The site on this single-stranded DNA-binding protein from Stenotrophomonas posed a mixed chemical problem: a binder had to cover exposed hydrophobic side chains on loops and strands while accommodating several positively charged lysines.

Target sequence: MKIQILSDKVLTKSIPARGERAAMQFNEQVAAILDNDGGFPKPFKISLEAGEHPYRPGMYTFDPASFVTDEYERLKIGRGIKLIAIDEKVPPPVKAS

Starting nanobody (VHH): QVQLQESGGGLVQPGGSLRLSCTASESLSNILIMGWYRQISGKERELVARIFLFPGGIDYSDSVKGRFTITRDNTKNTVYLQMNSLKRGDTAVYYCNALAFSPNDIEEIWGQGTQVTVSS

The two are predicted to dock like this:
């Protein structure tokens, strides 16, 4: 599974205060899952931890450390998705123009 | 916020061709996905074609594959829909749509729509 980081832009989102929970801010970065068969890319957001630098634009795969098991021995995402850079070129623009 | 300006609609005979244009108010480098939807009278809006601008994937609805072509011109911040072999069933309002960066999120933007009428 290949993942493209589209931009180093950081999206800052706020969750307003609710009851006793204080207002929160968190940073996200936009990525896309690329199908091996050339299907339409599937964009998604990656949460960044406090102080984490954004990923550079480029090609990545999931870091296995992104995943943990739950109490039912099922795989789930842990603290968040982490990426490992791969040495691969960004796919070229579609030729159908 | 990004704004979209559509043009190129009109009246055409069956088998004819039209080219729709959608120009963004900002560089296409700030837009993830750009595309065209249409609303046939009495129906919900449906996807026609879309282009992923960050490396350039293209998706067509089955009803237009082989007849319609979506392209882009980054220097003009414009996406085109070339519509060939038009059928009466292609009569609809065509809307440009974009998914673009804003400072805080990804936002969906719609154009005002342009009428395409295929009639003898």
């Amino acid at each position: 599974m290949k993942i493209q980081i589209l931009s180093d832009k950081v999206l800052t989102k706020s969750i307003p205060a609710r009851g006793e929970r204080a207002a929160m801010q968190f940073n996200e970065q936009v990525a896309a899952i690329l199908d091996n068969d050339g299907g339409f890319p599937k964009p998604f957001k990656i949460s960044l931890e406090a102080g984490e630098h954004p990923y550079r634009p480029g090609m990545y795969t999931f870091d296995p450390a992104s995943f943990v098991t739950d109490e039912y021995e099922r795989l789930k995402i842990g603290r968040g998705i982490k990426l490992i850079a791969i040495d691969e070129k960004v796919p070229p623009p579609v030729k159908a123009s | 916020q990004v704004q979209l300006q559509e043009s190129g609609g009109g009246l055409v005979q069956p088998g004819g061709s039209l080219r729709l244009s959608c120009t963004a108010s900002e560089s296409l480098s700030n837009i993830l996905i750009m595309g065209w939807y249409r609303q046939i009278s009495g129906k919900e809006r449906e996807l026609v074609a879309r282009i992923f601008l960050f490396p350039g994937g293209i998706d067509y609805s089955d009803s237009v594959k082989g007849r319609f072509t979506i392209t882009r011109d980054n220097t003009k911040n414009t996406v085109y829909l070339q519509m060939n072999s038009l059928k009466r069933g292609d009569t609809a309002v065509y809307y440009c749509n974009a998914l673009a960066f804003s400072p805080n999120d990804i936002e969906e933007i719609w154009g005002q729509g342009t009428q395409v009428t295929v009639s003898s």

All structures and outcomes here were computed, and none was measured in an experiment. Numbering runs sequentially along each chain, without an antibody scheme, and every swap was in the binder.

In the starting model, which served as the first running best, binder I33, R50, F52 and D59 gathered around target F40, while binder L32, F52 and F54 met target L6. In the binder's CDR3, F101 and I106 lay against target V30, and D105 paired with target K13 and K45.

N104I+D105W made predicted binding much weaker. Binder N104 had only grazed the target, but D105 had formed salt bridges that tryptophan cannot make. Losing that charge was a plausible cause, although the mutant had no reliable pose to inspect.

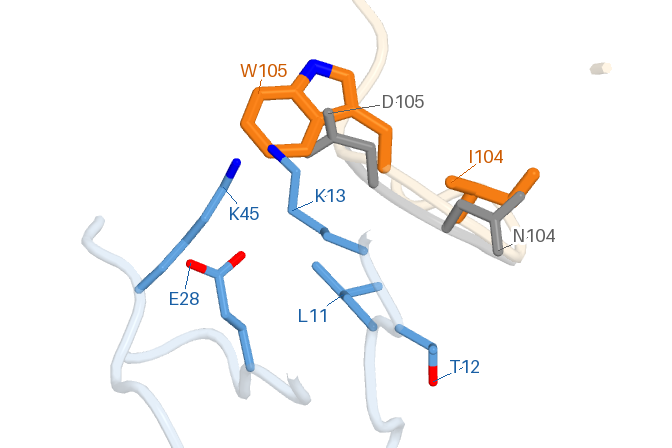
N104I+D105W on the earlier pose near target L11, K13 and K45, with old side chains gray, new ones orange and target residues blue. Each close-up shows one of several predicted models, with close polar atoms joined by dashes; only those that persist from model to model count as bonds in the text.

With N30D+I33S, predicted binding was far weaker, and the complex could not be modelled with confidence. Binder N30 had been at the fringe, near target K9, whereas I33 had rested on target F40 and P43. A small, polar serine probably covered those rings poorly.

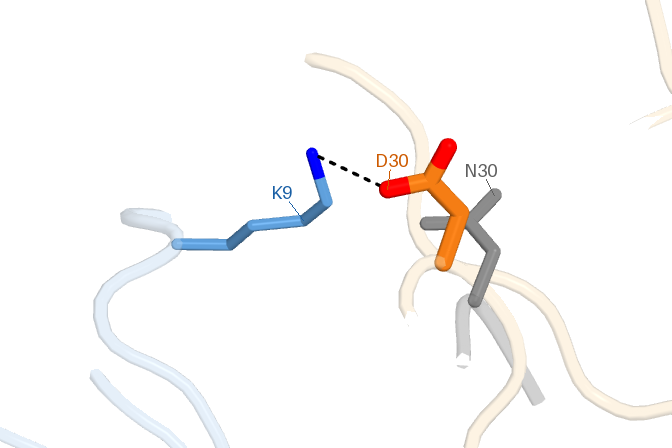
N30D beside target K9.

P55Y+S102Y also weakened predicted binding greatly. Binder P55 had sat against target Q4 and P91, and S102 had just reached target L11. Tyrosine may have been too bulky for the proline's place, but the new contacts were uncertain.

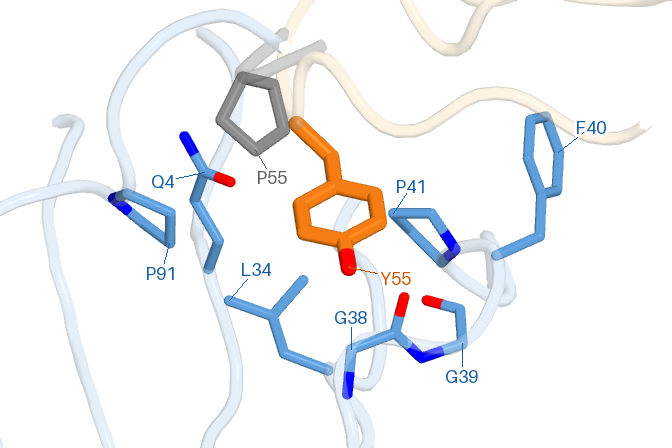
P55Y on the earlier pose, among target Q4, L34, F40, P41 and P91.

F101T+N104H was predicted to bind much more weakly and gave no dependable pose. The ring of binder F101 had spanned target S7, K9, L11 and V30, a surface threonine was probably too short to cover. The histidine's share could not be separated.

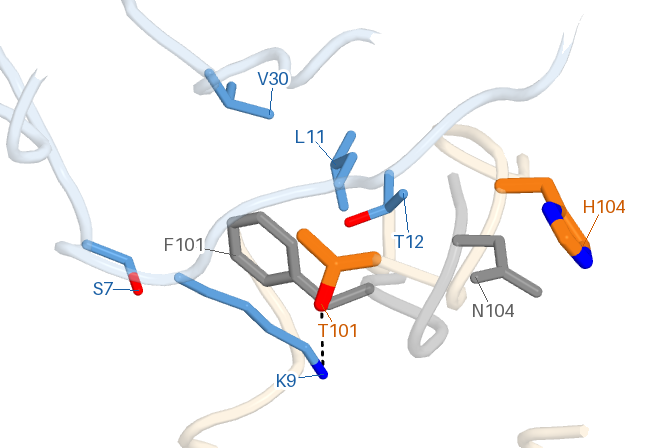
F101T+N104H with target S7, K9, L11, T12 and V30.

For I58M+D105E, predicted binding fell sharply. Binder I58 had touched target V94, and D105 had bridged target K13 and K45. Both swaps preserved their chemical class, so shape or reach may have mattered, though no trustworthy structure showed how.

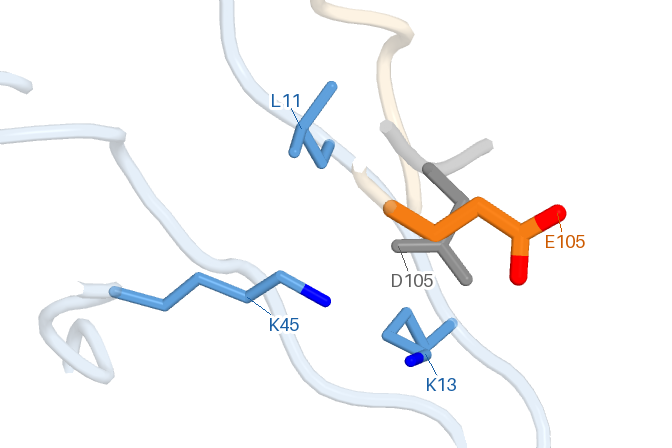
D105E on the earlier pose, near target L11, K13 and K45.

N30W+G56Y gave far weaker predicted binding, with the binder's placement unresolved. The backbone of binder G56 had hydrogen-bonded to that of target V94. Glycine allows conformations that other residues resist, so tyrosine may have disturbed the pairing; tryptophan also added bulk near target K9.

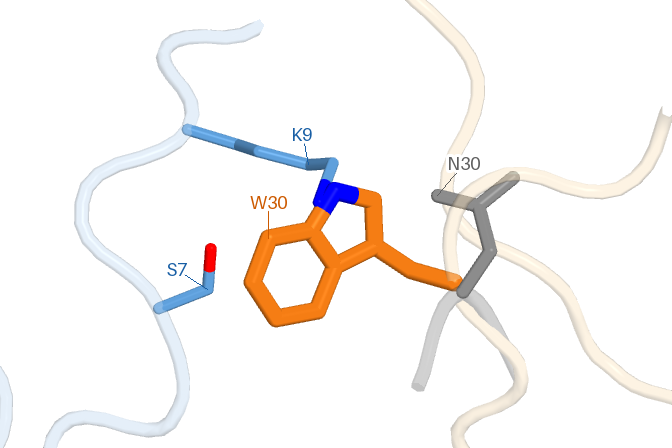
N30W on the earlier pose, beside target S7 and K9.

Predicted binding was much weaker after F52N+P55I. Binder F52 had contacted target L6, A32, F40 and P41, a nonpolar patch likely to suit an amide poorly. Without a credible pose, the isoleucine's effect near target Q4 and P91 stayed unknown.

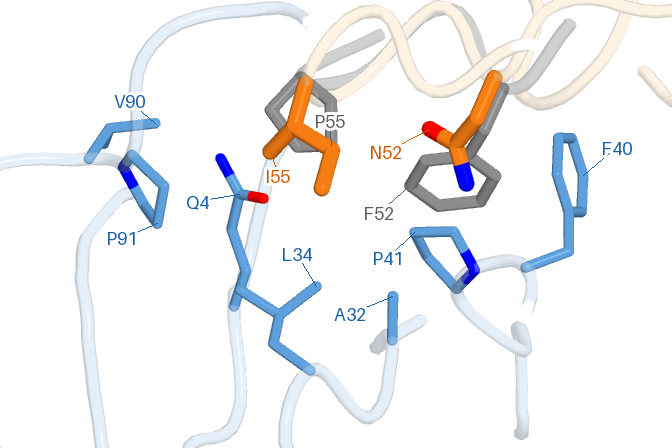
F52N+P55I with target Q4, A32, F40, P41 and P91.

L32Y+F52D caused a large loss of predicted binding and left the geometry uncertain. Burying aspartate against the same nonpolar patch would mean stripping water from a charge, a likely penalty. Tyrosine also replaced a leucine that had leaned on target L6.

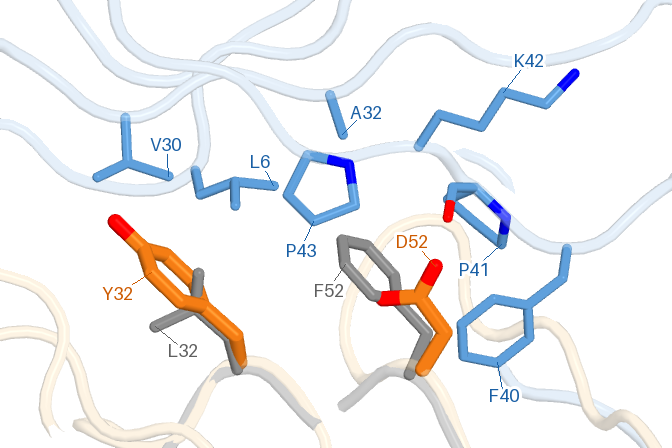
L32Y+F52D on the earlier pose, near target L6, A32, F40 and P41.

The mutant F101R+I106H had far weaker predicted binding. Binder F101 and I106 had shared target V30, with target K9 and K45 alongside. No firm pose emerged, but more polar side chains plausibly lost hydrophobic contact, and the lysines may have repelled arginine.

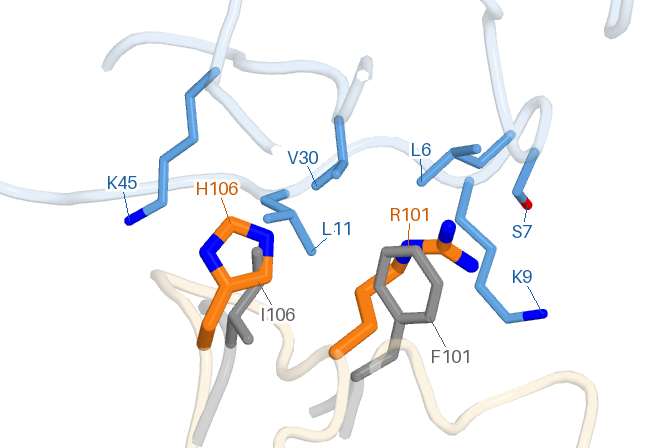
F101R+I106H on the earlier pose, with target K9, L11, V30 and K45.

P55E+I106Y weakened predicted binding severely, and its contacts could not be assigned. Binder I106 had fitted against target V30 and K45, where tyrosine might have been crowded. Glutamate, meanwhile, brought a charge into largely nonpolar surroundings.

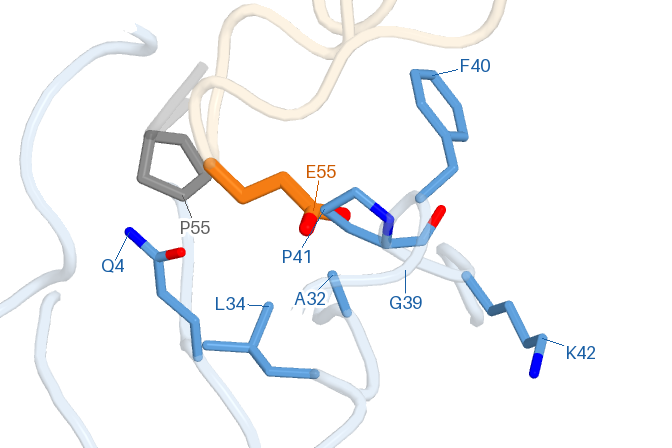
P55E on the earlier pose, among target Q4, L34, F40 and P41.

N30H+F52Q was likewise much weaker in predicted binding. Binder N30 had little contact to lose, so suspicion again fell on a polar side chain at 52, facing target F40 and P41. The model was too uncertain to confirm this.

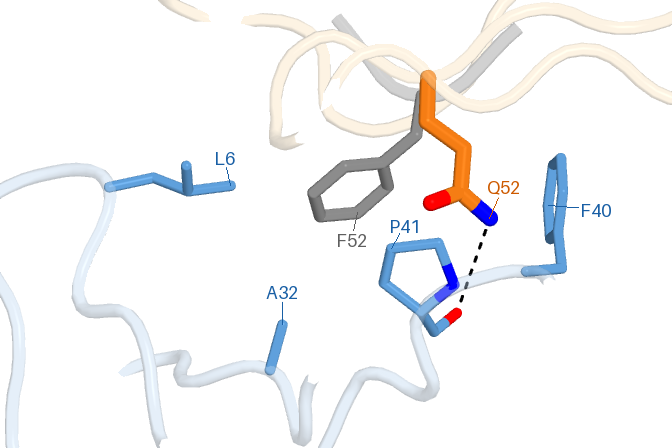
F52Q with target L6, A32, F40 and P41.

P55H+S102Y gave weaker predicted binding. Binder H55 kept the contact with target P91, exchanged target Q4 for P41 and made a backbone hydrogen bond to target V94, but binder I58 lost its contact with that valine. Binder Y102, like the serine, only brushed target L11. The setback was smaller than with P55Y+S102Y, suggesting that histidine was easier to accommodate at 55 than tyrosine.

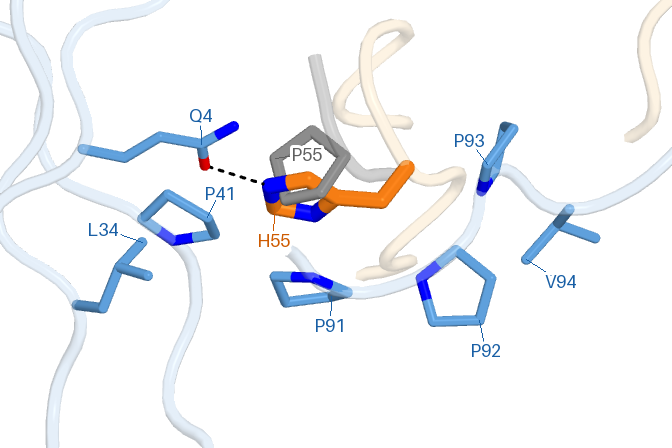
P55H with target Q4, P41, P91 and V94.

After P55L+D59F, predicted binding was far weaker and the pose unreliable. Binder D59 had flanked target F40, and P55 had met target Q4 and P91. Added hydrophobic bulk was apparently no substitute for their fit.

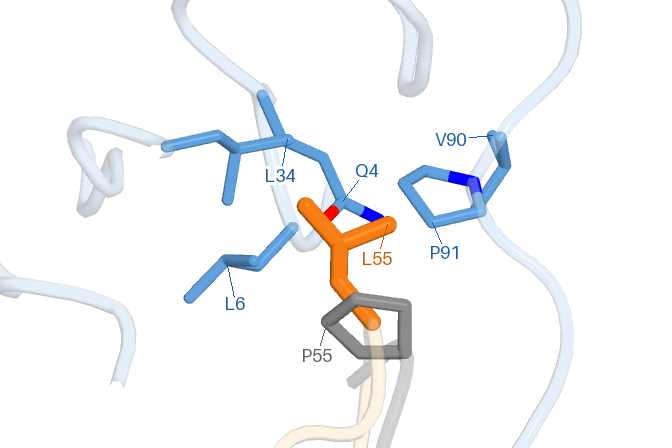
P55L on the earlier pose, near target Q4, L6, L34 and P91.

R50W+P55L sharply reduced predicted binding. Binder R50 had lain against target F40, where a rigid indole may not have matched a flexible arginine. With no settled pose, and with P55L also present in the previous mutant, either swap could have been responsible.

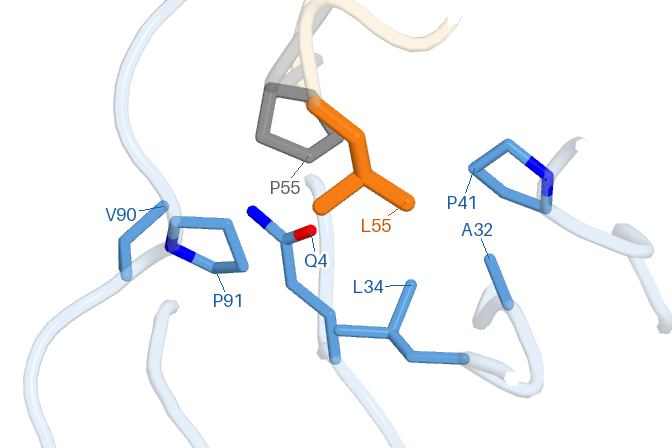
P55L on the earlier pose, with target Q4, A32, P41 and P91.

L32Y+I58L led to much weaker predicted binding. Binder L32 had touched target L6, and I58 had touched target V94. These small hydrophobic contacts may have depended on shape, but the mutant could not be placed well enough to tell.

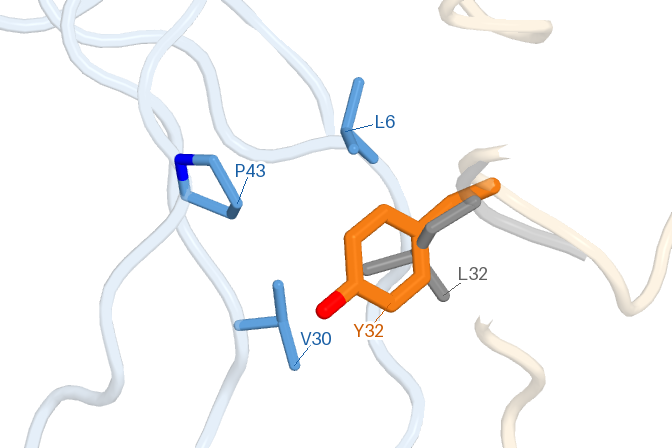
L32Y with target L6, V30 and P43.

Predicted binding dropped steeply with D59F+I106N, which yielded no convincing arrangement. Asparagine probably replaced isoleucine poorly against target V30 and K45, while phenylalanine may have crowded target F40. The starting design remained the running best.

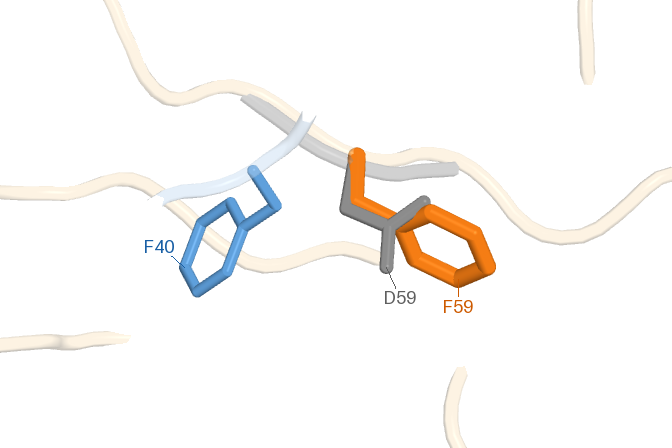
D59F on the earlier pose, beside target F40.

F52A+P55N made predicted binding stronger and became the running best. Binder A52 retained target F40 and P41 but gave up L6 and A32, and binder N55 only skimmed target Q4, L34 and P41. Binder F54 gained contacts with target Q4, A32 and P41, while I58 lost target V94. Alanine may have made room for the neighboring ring while staying nonpolar, unlike the earlier replacements at 52. Removing proline may also have let the loop adjust; neither swap was tested alone.

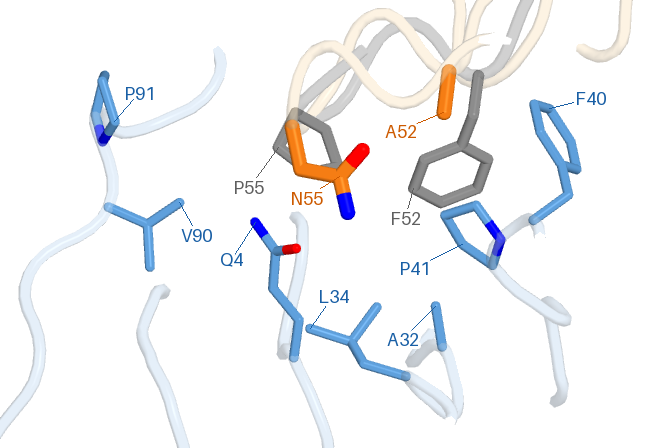
F52A+P55N with target Q4, A32, L34, F40, P41 and P91.

G57V+F101Y, added on top of F52A+P55N, strengthened predicted binding and was kept. Binder G57 had scarcely reached target F40, whereas V57 sat against both F40 and P41, plausibly improving coverage of that loop. Binder Y101 held target K9, L11 and V30 but lost S7, and binder I106 regained the contact with target V30 seen at the start. The gain could not be assigned to either swap alone.

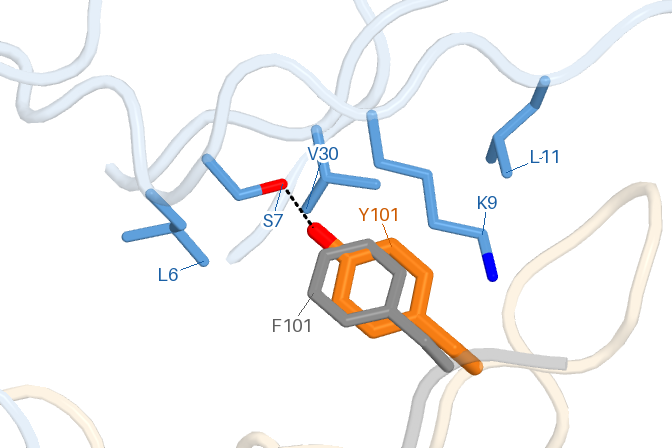
F101Y with target L6, S7, K9, L11 and V30.

The best design overall carried F52A+P55N+G57V+F101Y. Its predicted binding was much stronger than that of the start, although its modelled interface was only moderately confident.

Final sequence: QVQLQESGGGLVQPGGSLRLSCTASESLSNILIMGWYRQISGKERELVARIALFNGVIDYSDSVKGRFTITRDNTKNTVYLQMNSLKRGDTAVYYCNALAYSPNDIEEIWGQGTQVTVSS

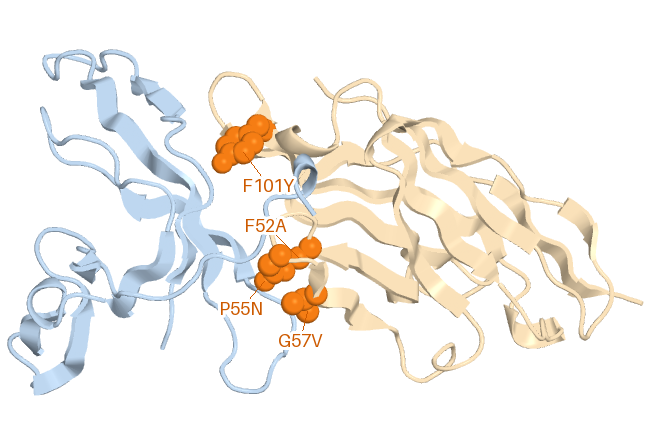
The final complex, with the target pale blue, the binder pale orange and side chains that differ from the start as orange spheres.

The predictions favored close, mostly nonpolar coverage of target F40, P41 and P43 by binder I33, A52, V57 and L99, flanked by R50 and D59. Binder L32 and F54 covered target L6, with the F54 ring also reaching target A32 and P41. This arrangement came with a small nonpolar residue at binder position 52, paired with asparagine at 55. In CDR3, the models favored an aromatic ring at 101 over target K9, L11 and V30, aspartate at 105 for target K13 and K45, and isoleucine at 106 against target V30.

They disfavored mutants with polar side chains at binder positions 33 or 52, bulkier residues at 32, 55, 56 or 59, a nonaromatic residue at 101, or replacements for D105 and I106. Because every swap came with a partner, these were preferences among combinations, and each single-position rule remained an inference.